A leucine on a short helix, flanked by acidic side chains, marked the binding site on this carboxypeptidase regulatory-like domain-containing protein from Bacteroidota. Nothing was measured at the bench: every structure and effect described here came from a prediction model.

Target sequence: MKKLQQGIRFLFCISILTGLLAACEKPDNLPQLEIRILDINEQPVAGAFSALFETYEDWLAREDPVQVWRRSDSGGKILFTDLEEKIYFIYVRNSEADNSLDEISLAEPLKINYKTEVTIHIR

Starting minibinder, 89 residues: DVEVETEDEEEFLRRAVEIFEENDDDDAEVEVTIRVRRRNGGGGGAWTTRKVTITKREYRQLRAARPNKSPQAVLRVIYLKKIRELLAQ

This is the structural model for those sequences.
Amino acid sequence: MKKLQQGIRFLFCISILTGLLAACEKPDNLPQLEIRILDINEQPVAGAFSALFETYEDWLAREDPVQVWRRSDSGGKILFTDLEEKIYFIYVRNSEADNSLDEISLAEPLKINYKTEVTIHIR
Amino acid sequence: DVEVETEDEEEFLRRAVEIFEENDDDDAEVEVTIRVRRRNGGGGGAWTTRKVTITKREYRQLRAARPNKSPQAVLRVIYLKKIRELLAQ
Repeated sequence: MKKLQQGIRFLFCISILTGLLAACEKPDNLPQLEIRILDINEQPVAGAFSALFETYEDWLAREDPVQVWRRSDSGGKILFTDLEEKIYFIYVRNSEADNSLDEISLAEPLKINYKTEVTIHIR
Repeated sequence: DVEVETEDEEEFLRRAVEIFEENDDDDAEVEVTIRVRRRNGGGGGAWTTRKVTITKREYRQLRAARPNKSPQAVLRVIYLKKIRELLAQ
């Protein structure tokens, strides 16, 4: 009868609403890494090239980066997004200097929902 | 805290590729001299001369194991491993 059919419609609407609310949940943000590039005088380096590598051997080879090479902005910063929770090897260079003899990897894995900030010196 | 002076890396690697690809001698080698000193806040100690040698045999071995890497990348792996190991002494 009419009451039963209203109850069924109400339950159906609740189920649809519950599904819509679940579908509106925000997804986790993949890890981000921001690199500030400084020279030996602690000055920001604009236009430097940088890439990330999953392994030490790939870092040595300078081939097969996890993403395309990026350039630092006017403030000496580079942002990599959509990364994984890994320890990456970081290469940075310009025409005169690089980080090959200094720190080359993260101390710890990146984290979901975080932007990790590191400073890399080139010489 | 280490200073290194040596021939330009990319120029050396390019030359090494040419030598190894054009030379019929399976015992061919390339060598680069590096100068090293400790950096002590503005003035270093005395320069020490060290040598890095790469053989055609080790180039061919890694080339075969890494067919998708460029010849120069293969040599860079060998070169940088030797440099970093030497500097760790």

That leucine, target L60, lay against R76, V77, L80 and K81 of the binder's third helix. The binder loop before this helix faced the target's acidic E57, D58, E63 and D64, while binder V4 and L87 reached target L101. All mutations were made in the binder, each time on the best design so far, called the template.

The first variant combined K69E, K81A and R84N. Loop residue K69 had formed salt bridges with target D58 and D64, K81 had touched L60, and R84 had hydrogen-bonded to target Y56 and the S100 backbone. Predicted binding was far weaker, and the complex could not be modelled reliably. A glutamate facing aspartates was probably repelled, though shortening the helix side chains may also have cost contacts.

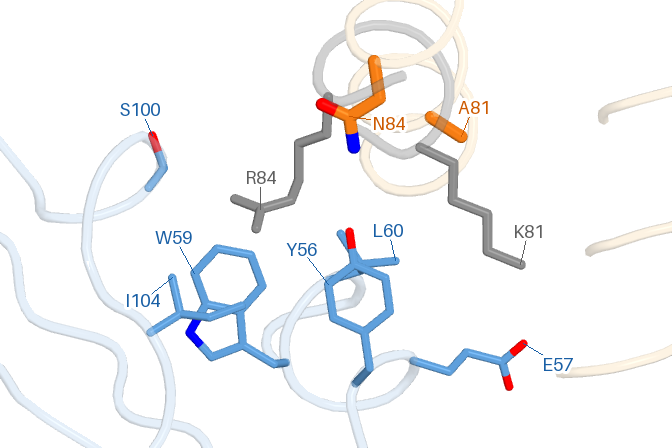
R84N and K81A overlaid on the template near target Y56, L60 and S100, with old side chains gray, new ones orange and target residues blue. Throughout, dashed lines are the polar contacts of just the one model drawn; the text follows the consensus of the predictions, so the two can differ.

R66Y and S70K changed the loop, where R66 had paired with target E57 and S70 had hydrogen-bonded to E63. This variant was also predicted to bind much more weakly. Its position was uncertain, but losing the salt bridge or the serine hydroxyl could have loosened the loop's hold.

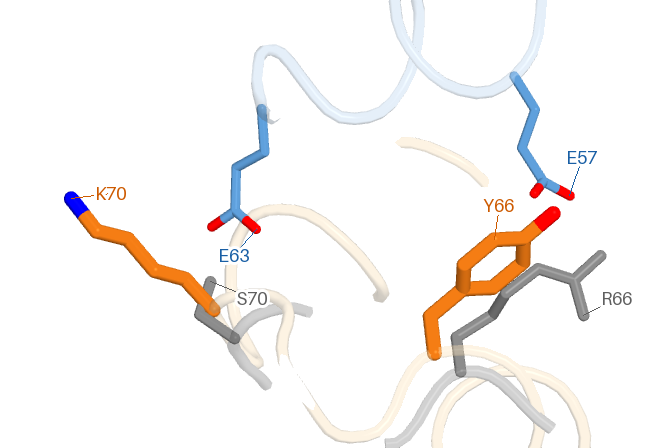
R66Y and S70K on the template's pose, beside target E57 and E63.

Next, K69L replaced the salt-bridging lysine, and A73S altered a helix residue resting on target A61 and E63. Modelled binding weakened sharply, leaving no dependable arrangement. Leucine cannot pair with carboxylates, a plausible cause, although the serine's share was unknown.

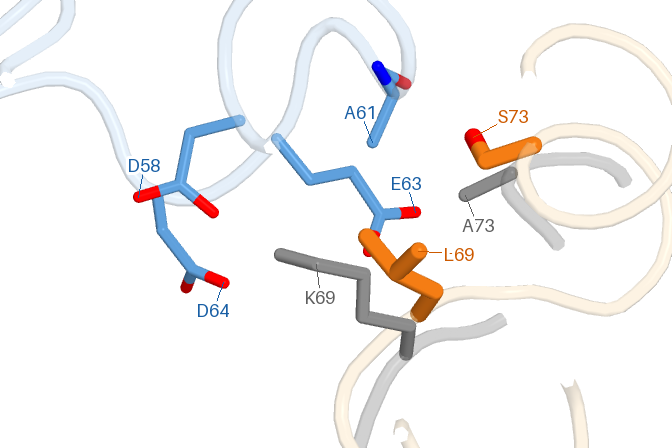
K69L and A73S superimposed near target D58, A61, E63 and D64.

A64E, L80Q and K81M came together. Binder A64, in the second helix, had no regular partner, while L80 and K81 both leaned on target L60. Predicted binding was stronger, and this became the template. Q80 and M81 kept the L60 contact, and Q80 also reached target R62, which gained a salt bridge from binder E9. E64 remained unengaged, and binder A73 and R76 gave up packing against A61 and L60, respectively. Glutamine may suit the polar edge of the site and methionine the leucine itself, but neither was tested alone.

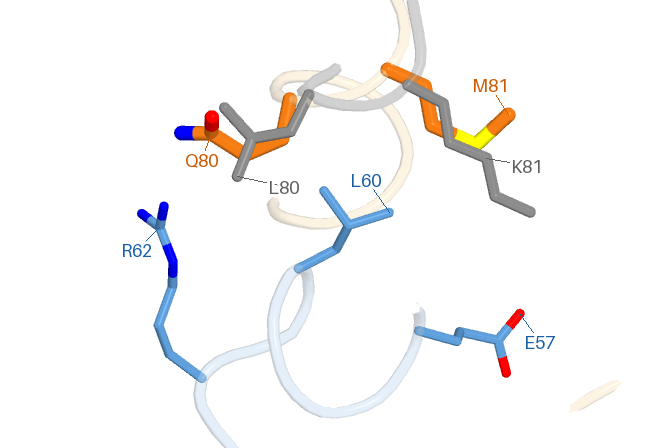
L80Q and K81M with target E57, L60 and R62.

T53S, K69Y and Q80L involved a strand residue outside the interface, the lysine at target D58 and D64, and the new glutamine by L60 and R62. The prediction was for far weaker binding, without a trustworthy pose. Losing the lysine's charge probably mattered, perhaps compounded by the reversal at 80.

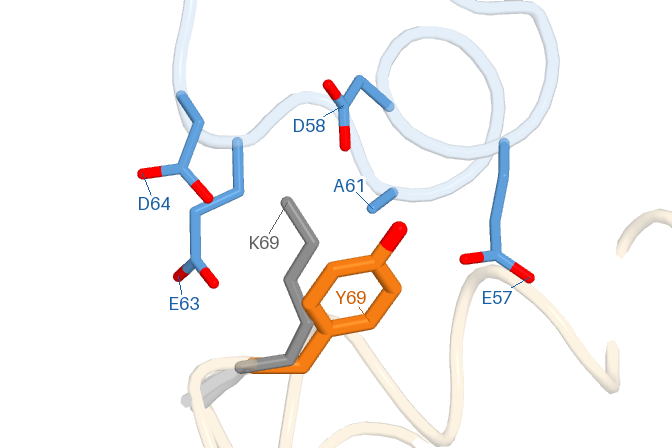
K69Y overlaid among target E57, D58, A61, E63 and D64.

In the first strand, V2Y and V4W enlarged two valines: V2 had made a backbone hydrogen bond to target R123, and V4 had touched L101. Computed binding became much weaker. The binder could not be placed with confidence, and the rings may have been too bulky for this edge of the site or for the binder's own fold.

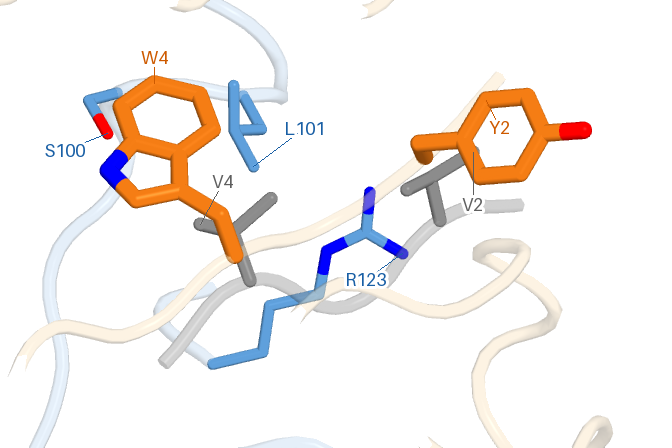
V2Y and V4W on the template's pose, near target S100, L101 and R123.

E9D, K69I and V77P altered the partner of target R62, the loop lysine, and a valine lying against target L60 and A61. Much weaker binding was predicted, with no clear docking. Besides the lost positive charge, proline could have distorted the third helix, and aspartate might have fallen short of R62.

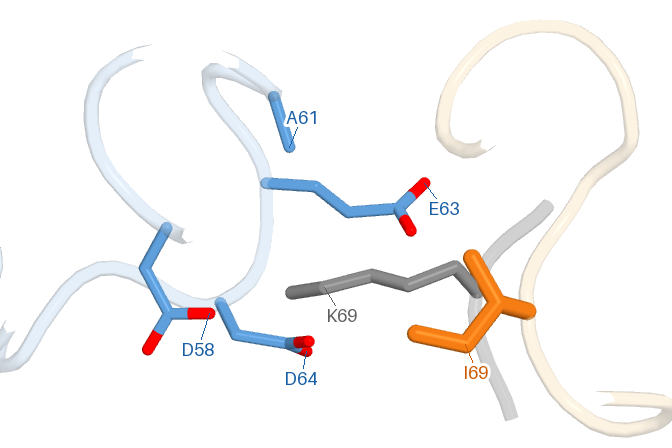
K69I superimposed beside target D58, A61, E63 and D64.

E11D and L87I were both conservative. E11, in the first helix, had no lasting target contact, and L87 had rested on target L101. The pair strengthened predicted binding and was carried forward. D11 stayed out of the interface and I87 only grazed L101, so the contacts did not explain the gain.

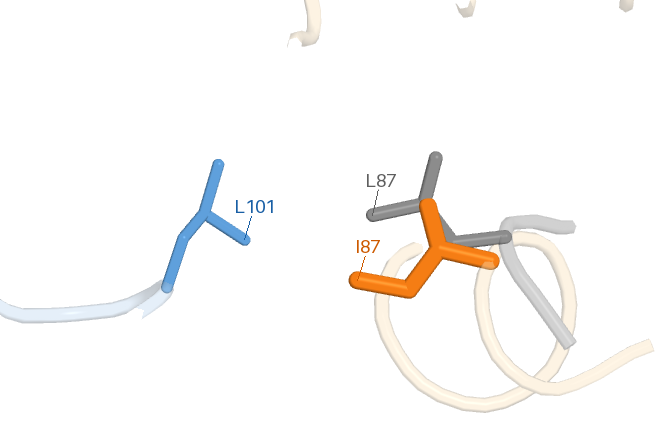
L87I beside target L101.

S70Y and V77R put large side chains where serine had bonded to target E63 and valine had nestled against E57, L60 and A61. Binding came out far weaker in the model, and the pose was unreliable. Although arginine might seem to suit E57, both positions may have had too little room.

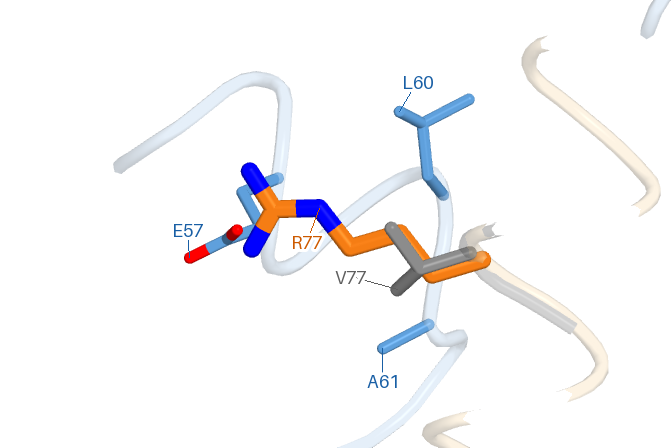
V77R overlaid against target E57, L60 and A61.

R66H, K69L and Q80I replaced the loop's partners for target E57, D58 and D64, along with the glutamine at L60 and R62. Predicted binding weakened greatly. No convincing complex emerged, plausibly because leucine and a mostly neutral histidine offered the acidic patch little attraction.

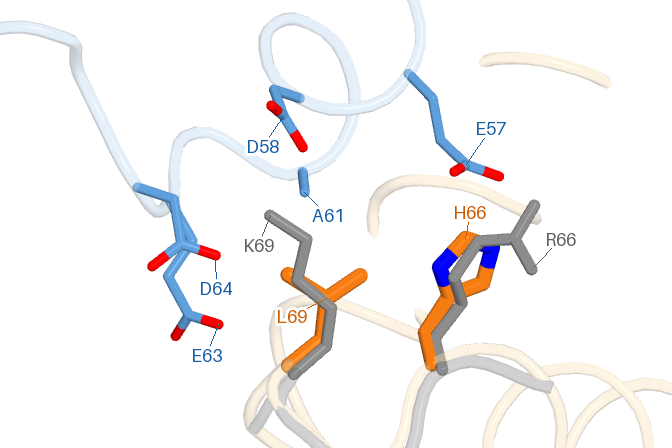
K69L and R66H on the template's pose, facing target E57, D58 and D64.

K69L and Q80I then appeared with V2E, at the valine whose backbone bonded to target R123. Again the model gave much weaker binding and no settled pose. Keeping R66 was not enough, which cast suspicion on the shared mutations without clearing V2E.

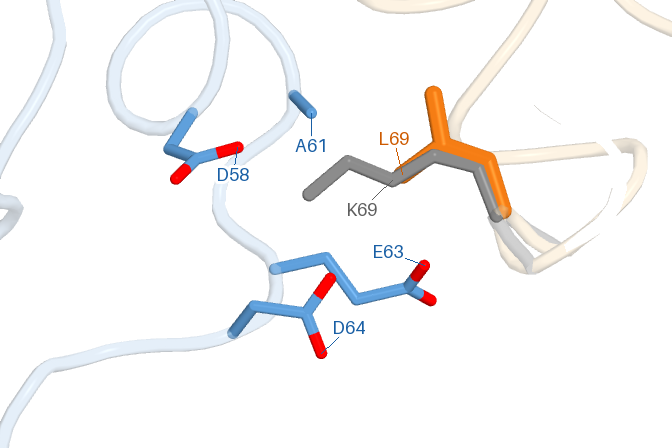
K69L superimposed among target D58, A61, E63 and D64.

E22N and I83L fell in the first and third helices, at residues with no consistent target contact. Stronger binding was predicted, and both joined the template. Neither new side chain engaged the target, so any benefit was presumably indirect, perhaps through the binder's packing or its reduced negative charge.

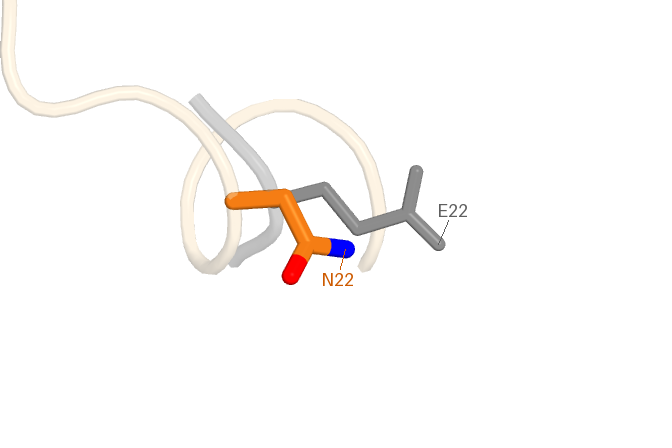
E22N, with no target residue close enough to draw.

E3Q changed a strand residue that just brushed target R123, and V77E the valine against E57, L60 and A61. This pair left predicted binding far weaker and the geometry unresolved. A carboxylate pressed between the target's leucine and glutamate seemed the likelier cause.

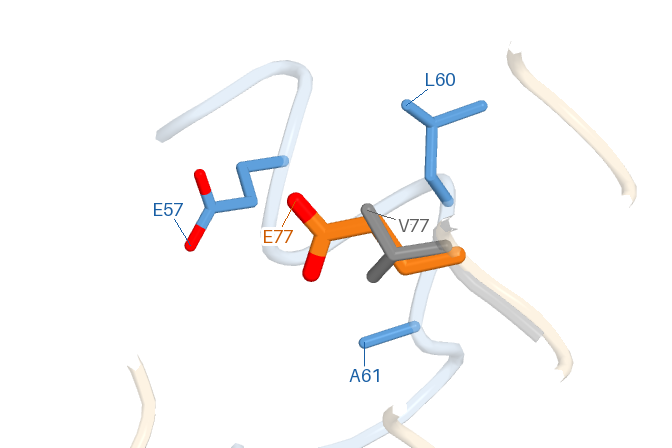
V77E overlaid near target E57, L60 and A61.

With R66K, K69E and V77Y, both salt-bridging loop residues changed, as did the valine on target L60. Modelled binding was much weaker, and no new contacts could be trusted. Position 66 kept its charge, so charge reversal at 69 or crowding at 77 offered readier explanations.

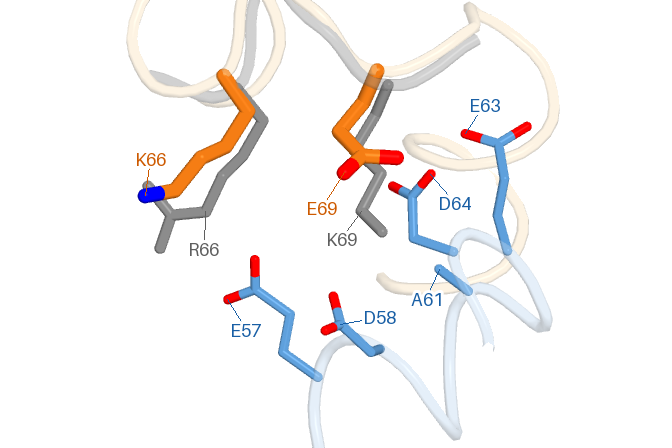
K69E and R66K on the template's pose, by target E57, D58 and D64.

E3Y and K69F introduced rings at the glancing contact with target R123 and at the lysine serving D58 and D64. Predicted binding dropped steeply, with the binder's placement in doubt. Phenylalanine could presumably replace neither the salt bridges nor the lysine's hydrogen bond to the target E63 backbone.

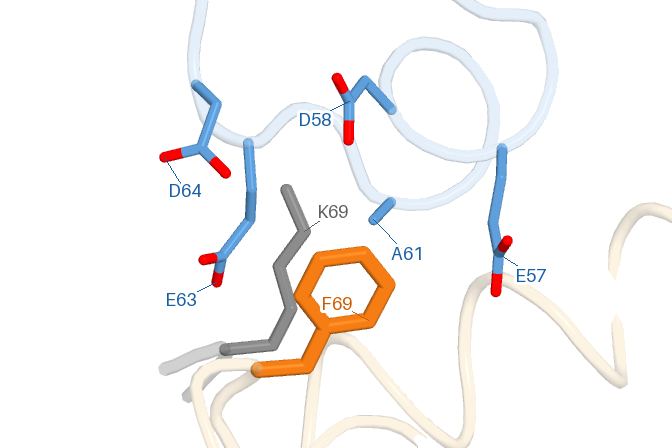
K69F with target E57, D58, A61, E63 and D64.

K69L, at that same lysine, was paired with R76I, where arginine had lain along target R62 and hydrogen-bonded to the A61 backbone. The computed result was far weaker binding and an uncertain complex. Any relief of repulsion between the arginines was apparently outweighed by lost polar contacts.

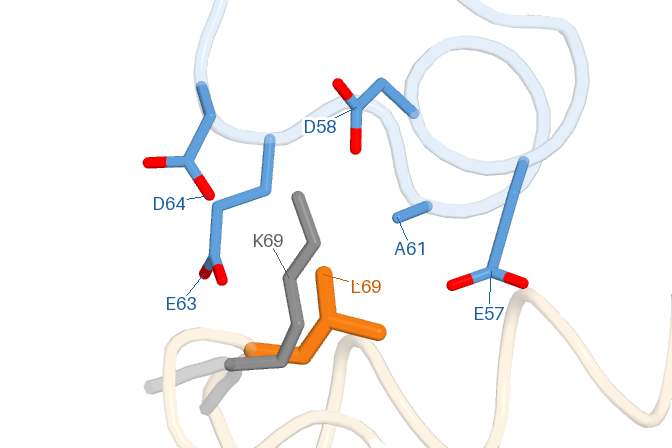
K69L overlaid beside target E57, D58, A61, E63 and D64.

K69E and V77A reversed the charge facing target D58 and D64 and trimmed the side chain against L60. Binding was predicted to be much weaker, with no reliable pose. Repulsion and poorer packing could each have contributed.

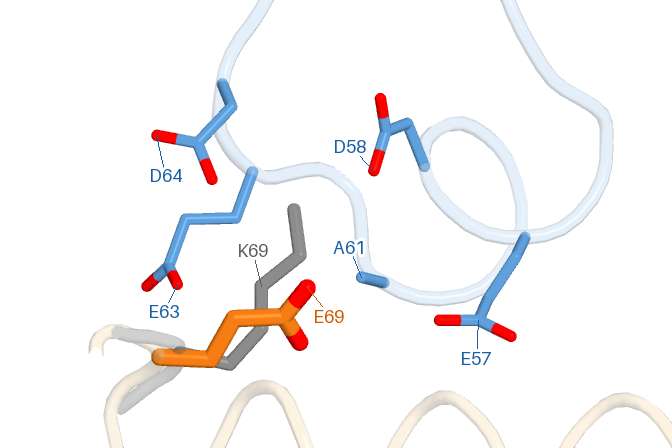
K69E superimposed near target E57, D58, A61, E63 and D64.

The best design carried E11D, E22N, A64E, L80Q, K81M, I83L and L87I, and its predicted binding was far stronger than that of the start, with a confidently modelled interface.

Final sequence: DVEVETEDEEDFLRRAVEIFENNDDDDAEVEVTIRVRRRNGGGGGAWTTRKVTITKREYRQLREARPNKSPQAVLRVIYQMKLRELIAQ

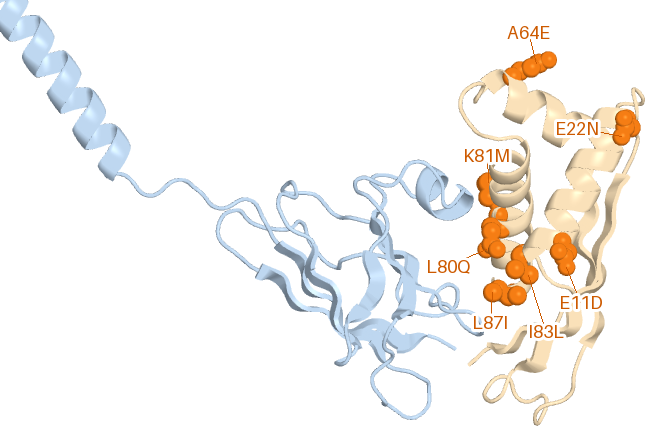
The final complex, with the target pale blue, the binder pale orange and side chains that differ from the start as orange spheres.

The predictions favored a binder that covered target L60 and met the neighboring acids with positive charge. In the loop, that meant lysine at 69 for target D58 and D64, arginine at 66 for E57, and serine at 70 for E63. On the third helix, it meant a small A73, a compact nonpolar V77, and Q80 and M81 around the leucine, with R76 bonding to the target A61 backbone and R84 to Y56 and the S100 backbone. At the edges, binder E9 paired with target R62, while V2 and V4 met R123 and L101.

The changes to avoid were acidic, aliphatic or aromatic residues at 69, bulk at 70 or at 2 and 4, and charge, tyrosine, proline or alanine at 77. Each came with other mutations, so these preferences remain inferences, best supported at 69 and 77. The predicted gains all left those two residues intact and came from variants altered at the rim of the interface or beyond it.